# Designing a minibinder for a Lasiodiplodia lipocalin-like protein

The target is a lipocalin-like domain-containing protein from Lasiodiplodia.

Target sequence: MHPENALSLLVGTWSLLNISSTQNGVPNLDPGLGPHPTGLVHYHPDGYMAAVLASTTPQDRPKNLTWQDRAPRADADWARVGEHSIAYTGPYRLNASVPVVATERGVEGQVVHGPLDVATLPSFMGTYQPRDFELVFCGGNRTGGEGTLLQLHSDLGKGTKMSLWWEKV

Starting binder sequence: SRRRFAGLSGATLEAVADRNKPKAERIQAMVDDGASEEEVAAELRRIFPGRPAEIFVMIDYHINKNPEQEDLYESILDLALQ

Here is the predicted structure of the unmutated complex.
Amino acid sequence: MHPENALSLLVGTWSLLNISSTQNGVPNLDPGLGPHPTGLVHYHPDGYMAAVLASTTPQDRPKNLTWQDRAPRADADWARVGEHSIAYTGPYRLNASVPVVATERGVEGQVVHGPLDVATLPSFMGTYQPRDFELVFCGGNRTGGEGTLLQLHSDLGKGTKMSLWWEKV
Amino acid sequence: SRRRFAGLSGATLEAVADRNKPKAERIQAMVDDGASEEEVAAELRRIFPGRPAEIFVMIDYHINKNPEQEDLYESILDLALQ
Repeated sequence: MHPENALSLLVGTWSLLNISSTQNGVPNLDPGLGPHPTGLVHYHPDGYMAAVLASTTPQDRPKNLTWQDRAPRADADWARVGEHSIAYTGPYRLNASVPVVATERGVEGQVVHGPLDVATLPSFMGTYQPRDFELVFCGGNRTGGEGTLLQLHSDLGKGTKMSLWWEKV
Repeated sequence: SRRRFAGLSGATLEAVADRNKPKAERIQAMVDDGASEEEVAAELRRIFPGRPAEIFVMIDYHINKNPEQEDLYESILDLALQ
């Protein structure tokens, strides 16, 4: 599979279906995003990506917090918002050291996000995020892109690994 | 609904993804049984209607597994993408 063909298959907007997380190989609930996060990842044809993810757990999403609430009594609510959401942007490319491989299910490879240049978590700025991916072609009775799934794998360090399933919008 | 897979668990999504294995097996079986190139191309179009990228990937998979049959699979691809 030519890398440019695999890259074109990533182009578009993907809606998060679910996550799974492990700590040192043992399944755990991610304390940041929780059991049922919402999110989008977008891969633009000009070589730029954006991702936005947030918890949907009501305790993580204080509904009465507004942008203008800056008094000290709002600090706990801002901390909950900050601890349970994340967004970042940067260029993306395929890792040339990881072959793009057609499989029975679709295509496997590694996409690299970065260097990140906008990030809600400042420690992400300037970093690179390698993501093992699988594009899955589920077929269907309709024409168009319906039935395409994307799985991304993250290694967050400190023994934490995540797997995310996405559906093309 | 535009959200075909919303609410499915990771285990269910793995099972959905595995449904592609019988599709790949059927194409290989047709070739092994001596189906014509036109018949195989027609089956690829039935599996992946209006989806030339998916047909391309399925052919590339079979070429990688059967490099001695590359010319056959390239001919099938050309027919499937007409």

Every structure and binding outcome described here comes from computation, not from experiment.

## 1. N20R

In the starting design, our first baseline, N20 on helix 1 lies against target R105 and hydrogen-bonds to the backbone of target R105 and F137. Is N20R predicted to weaken or strengthen binding?

Result: Weaken it, greatly. The mutant cannot be placed reliably on the target. Arginine may be too long here, and its positive charge may repel target R105.

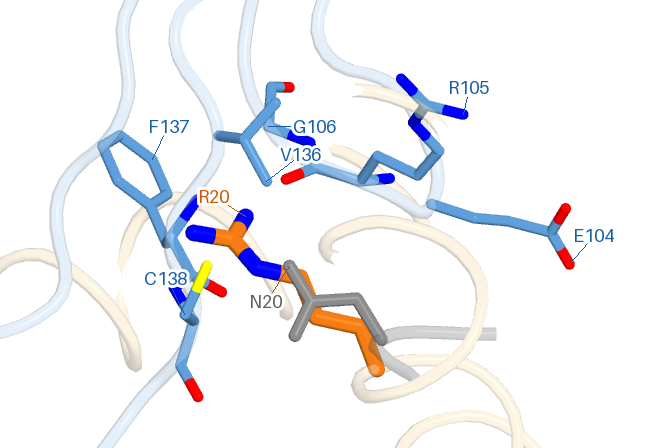
N20R laid onto the baseline pose, with the old side chain grey, the new one orange and target residues, including R105 and F137, blue. These views use one predicted model apiece and draw its polar contacts as dashes; the description keeps to bonds found in a majority of the models.

## 2. N20Q

This substitution lengthens binder N20, the amide bonded to the backbone of target R105 and F137, by one methylene. Is N20Q predicted to bind better than the baseline?

Result: Yes, far better, and it becomes the baseline. Q20 gives up those hydrogen bonds and rests against target F137 and C138. Binder K21 gains contact with target R105, while binder E14 loses target W165. Glutamine probably offers useful reach without arginine's bulk or charge.

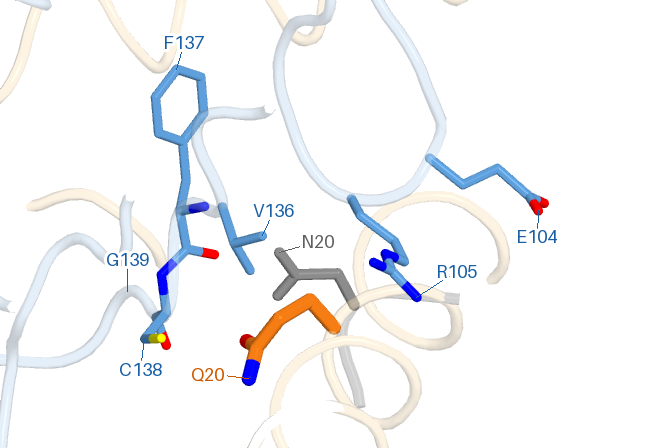
N20Q beside target R105, F137 and C138.

## 3. R51N

Binder R51, in the loop before helix 3, hydrogen-bonds to target T148. Relative to the baseline, would R51N be expected to raise or lower binding?

Result: Lower it sharply, most likely. No dependable bound arrangement emerges. Asparagine can form hydrogen bonds, but may be too short to span this gap.

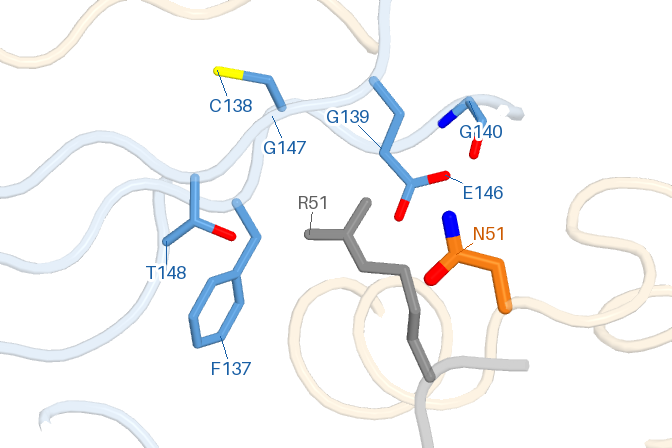
R51N laid onto the baseline pose, near target G139, G140 and T148.

## 4. A17S

On binder helix 1, A17 nestles against target R105 and V136. Does A17S favour or disfavour predicted binding?

Result: Disfavours it strongly, leaving the binder's placement uncertain. Serine may bring a hydroxyl into a snug spot with no hydrogen-bond partner, and it generally supports helices less well than alanine.

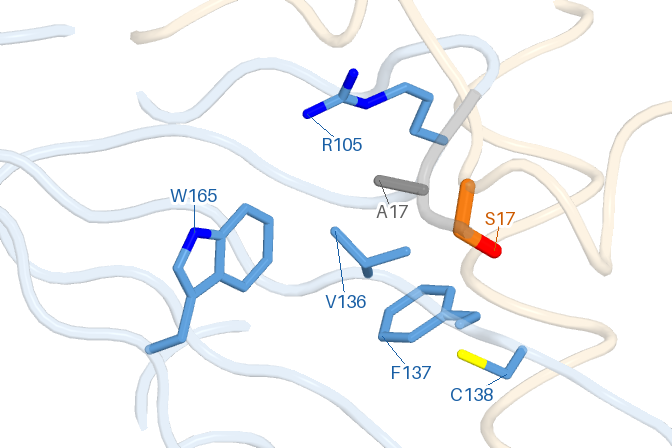
A17S laid onto the baseline pose, beside target R105 and V136.

## 5. E54G

E54, on binder helix 3, leans on target F137. Does E54G weaken or strengthen modelled binding?

Result: Weakens it severely, and no convincing complex is found. Glycine removes the side chain that meets the aromatic residue and may also loosen the helix.

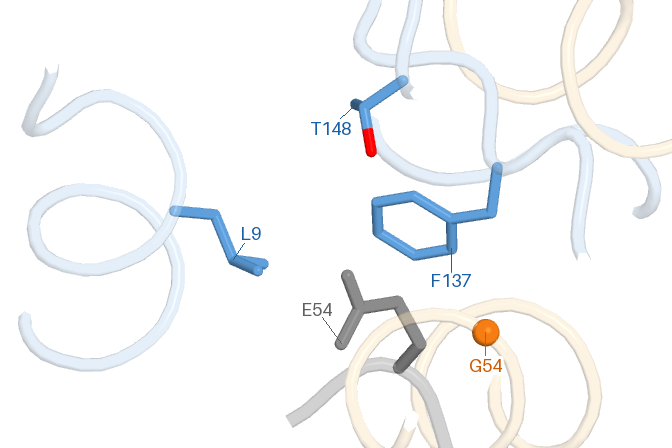
E54G laid onto the baseline pose, with target L9, F137 and T148.

## 6. P49G

Binder loop residue P49 sits against target G140 and N141. Is the P49G mutant expected to be a better binder than the baseline?

Result: Yes, it is predicted to bind better, so the baseline becomes N20Q+P49G. G49 only grazes target G140 through T143. Binder R51 trades its hydrogen bond with target T148 for one to the backbone of target G140, and binder R4 gains one to the backbone of target C138. Glycine's flexibility may let other residues settle more favourably.

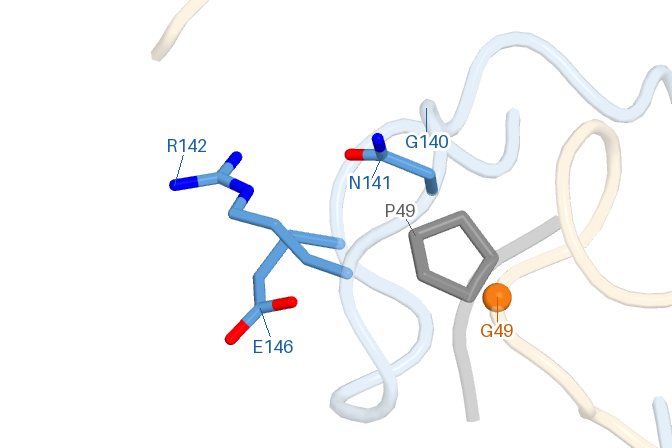
P49G beside target G140, N141 and R142.

## 7. G10A

G10, on binder helix 1, lightly brushes target N18 and W165. Would G10A be expected to raise or lower binding?

Result: Lower it, by a wide margin. The binder shifts, and A10 makes no lasting target contact. Target C138 now meets binder V16 and loses binder F5. Perhaps the baseline arrangement leaves no room for even a methyl group.

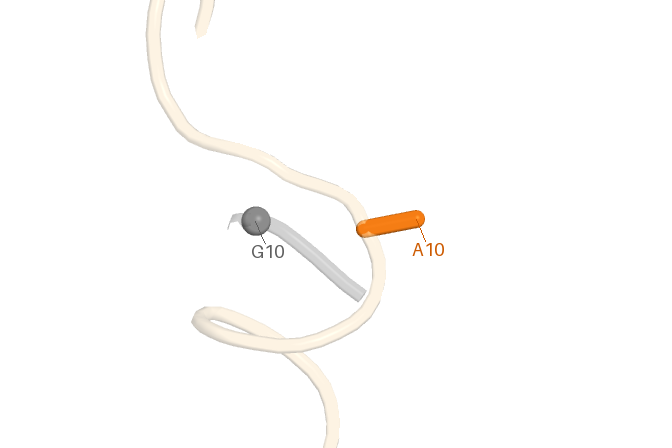
G10A with the baseline binder laid onto the mutant's pose, and no target residue near enough to draw.

## 8. D60L

On binder helix 3, D60 touches target M1 and A102. Is D60L predicted to favour binding or disfavour it?

Result: Disfavour it heavily. The mutant has no well-defined position on the target. A small acidic side chain may suit the target's amino terminus better than a bulkier, oily one.

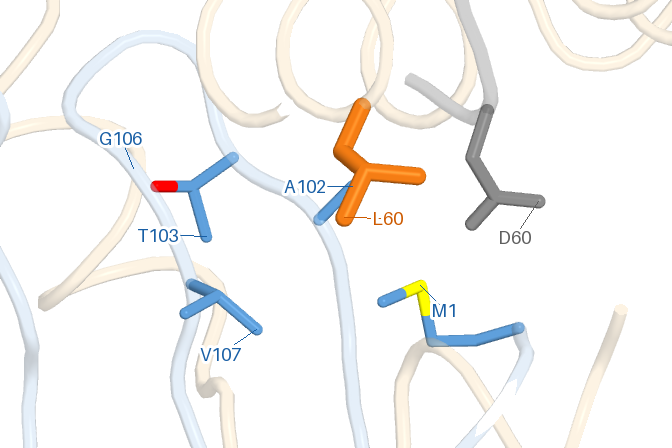
D60L laid onto the baseline pose, near target M1 and A102.

## 9. G49R

Binder G49 skims the target loop from G140 to T143. Should we expect G49R to weaken or strengthen binding?

Result: Weaken it, greatly. R49 finds no steady partner. Binder R4, S9 and Q20 gain contacts with target E146, N18 and R105, respectively. However, R4 loses its hydrogen bond to target C138, and binder L13 and K21 part from target L149 and R105. A side chain here may restrict the binder loop and disturb the wider fit.

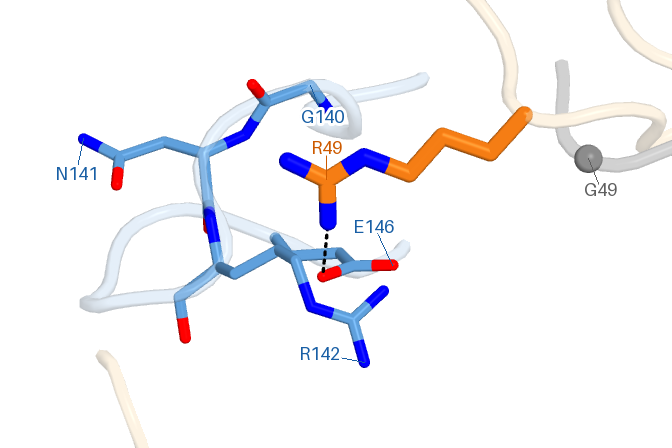
G49R beside target G140, N141 and R142.

## 10. R51N

In the present baseline, binder loop residue R51 hydrogen-bonds to the backbone of target G140 and R142 and touches target G145. Does R51N give a better predicted binder in this setting?

Result: No, a far poorer one, again without a trustworthy placement. With either proline or glycine at binder position 49, arginine's reach and hydrogen-bond donors appear to matter.

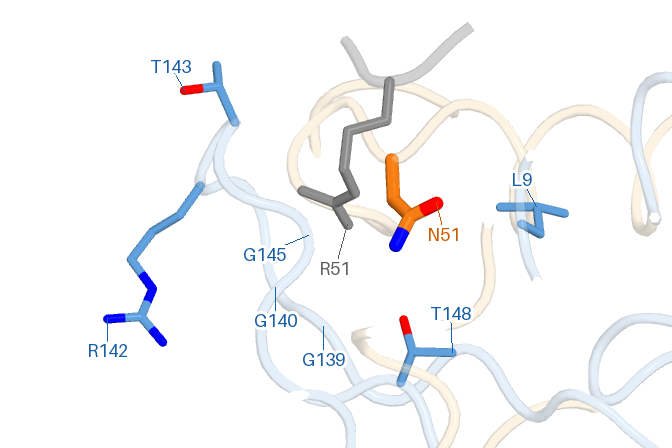
R51N laid onto the baseline pose, near target G140, R142 and G145.

## 11. E54G

With P49G in place, E54 on binder helix 3 still contacts target F137. Relative to this baseline, would E54G be expected to raise or lower binding?

Result: Lower it steeply, most likely. The complex is again uncertain, suggesting that the altered loop cannot make up for lost packing or a less stable helix.

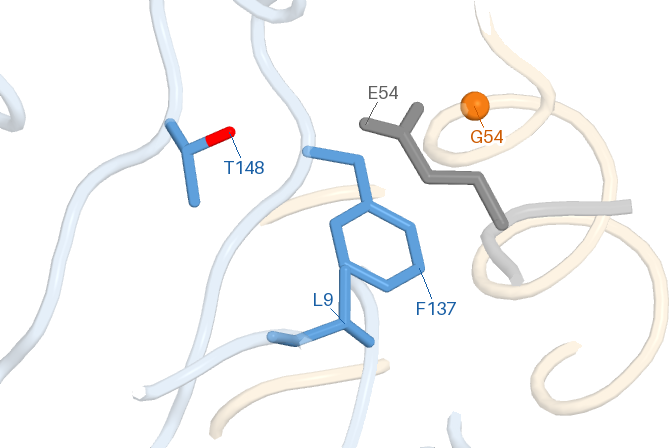
E54G laid onto the baseline pose, beside target L9, F137 and T148.

## 12. G49I

This substitution puts a branched hydrophobic residue at binder G49, which has only faint contact with target G140 through T143. Does G49I favour or disfavour computed binding?

Result: Disfavours it strongly, with no reliable docking. Isoleucine restricts the backbone, which may keep the binder loop from adopting the shape that glycine allows.

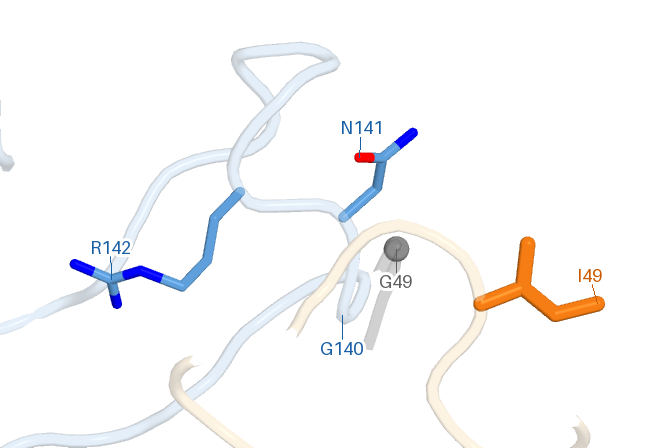
G49I beside target G140, N141 and R142.

## 13. F56R

F56, on binder helix 3, rests on target N5. Does F56R weaken or strengthen predicted binding?

Result: Weakens it, though less than the other losses so far. R56 still touches target N5, and binder R2 gains target V169. Binder K23 and R51 lose hydrogen bonds to the backbone of target F137 and R142, respectively, and binder D60 leaves target A102. The aromatic ring may seat the helix better, but the local contact does not explain these distant changes.

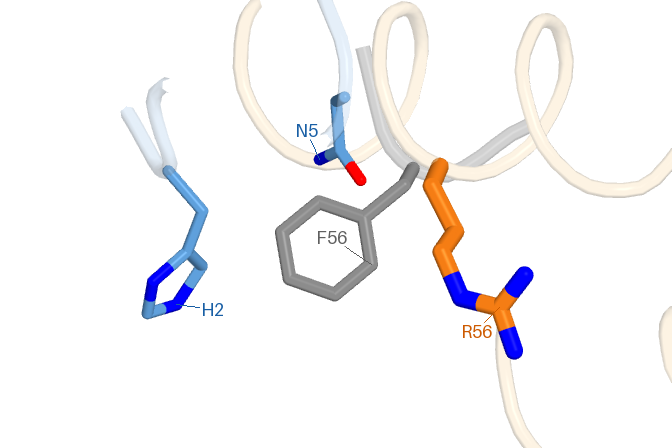
F56R beside target H2 and N5.

## 14. E14P

E14, on binder helix 1, forms a salt bridge with target R105. Is the E14P version predicted to bind better than the baseline?

Result: No, far worse. The binder adopts a different pose, with P14 just brushing target I19 and S20. Proline removes the charge pairing and probably distorts the helix, and this mutant cannot separate those effects.

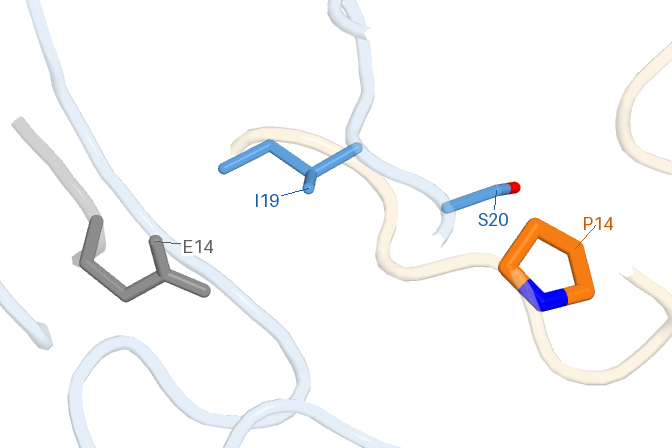
E14P with the baseline binder laid onto the mutant's pose, near target I19 and S20.

## 15. A6S

A6, in the binder's opening loop, makes glancing contact with target L17 and E167. Would A6S be expected to raise or lower binding?

Result: Lower it drastically, most likely. No credible binding arrangement is found. Alanine's slight contacts do not explain so large an effect.

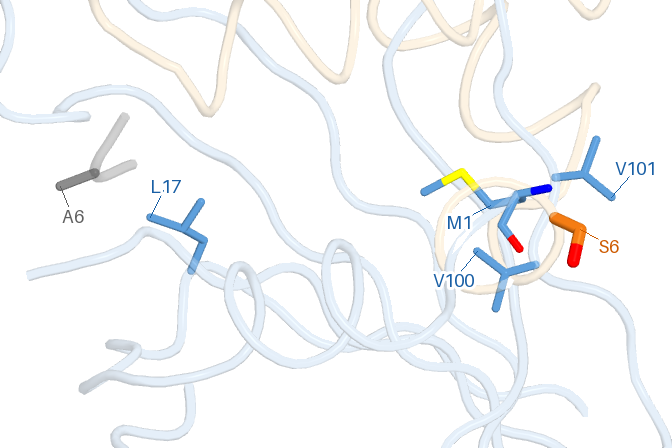
A6S laid onto the baseline pose, with target M1, L17, V100 and V101.

## 16. G49Q

Here a neutral, polar residue replaces binder G49, at the fringe of target G140 through T143. Does G49Q favour or disfavour modelled binding?

Result: Disfavours it greatly, and the binder's position is unresolved. Since charged, hydrophobic and polar replacements all fare badly, glycine's small size or backbone freedom is probably what counts.

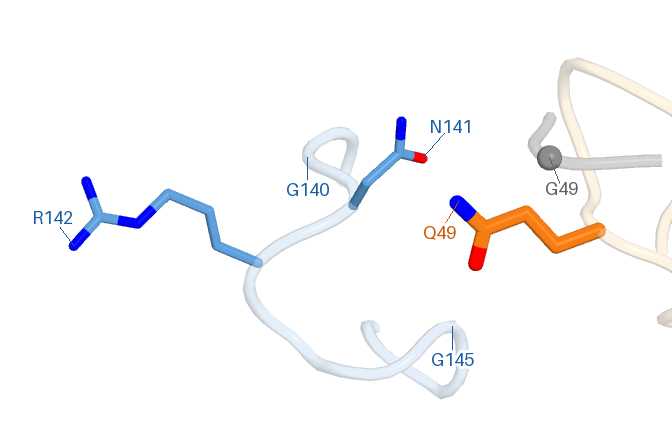
G49Q beside target G140, N141, R142 and G145.

## What this target wants from a binder

The best design overall is N20Q+P49G, predicted to bind far better than the start, with a confidently modelled interface.

Final binder sequence: SRRRFAGLSGATLEAVADRQKPKAERIQAMVDDGASEEEVAAELRRIFGGRPAEIFVMIDYHINKNPEQEDLYESILDLALQ

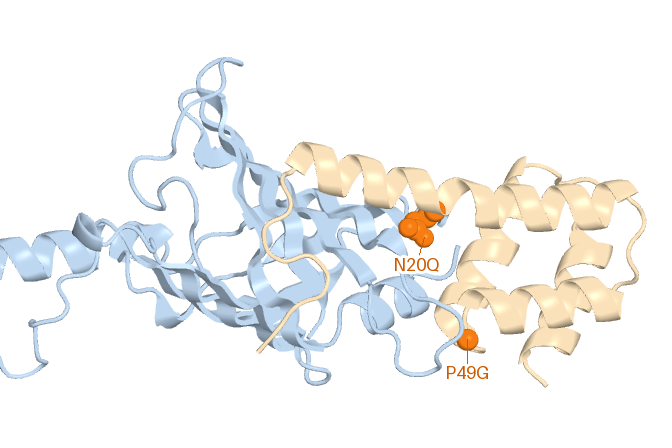
The whole final complex, with the target pale blue, the binder pale orange and N20Q+P49G shown as orange spheres.

The predictions favour a helix 1 that fits closely around target R105 and V136 through C138. Acidic binder E14 and D18 pair with the arginine, small A17 tucks in beside it, and neutral Q20 reaches target F137 and C138. Hydrophobic binder F5 and L13 cover target L17 and L149, although no mutant tests them.

Facing the target's glycine-rich loop, the predictions favour glycine at binder position 49 and a long hydrogen-bond donor, arginine, at 51. On binder helix 3, they favour keeping E54 against target F137, aromatic F56 against target N5, and acidic D60 by target M1. Binder V57 and Y61, also untested, add nonpolar and aromatic packing around target A102.

For predicted binding, the binder changes to avoid are arginine at 20 or 56, a side chain at 49, asparagine at 51, leucine at 60, and helix-disrupting residues at 14 or 54. Even the small additions A6S, G10A and A17S carry large predicted costs, so a small or lightly contacting residue is not necessarily free to change.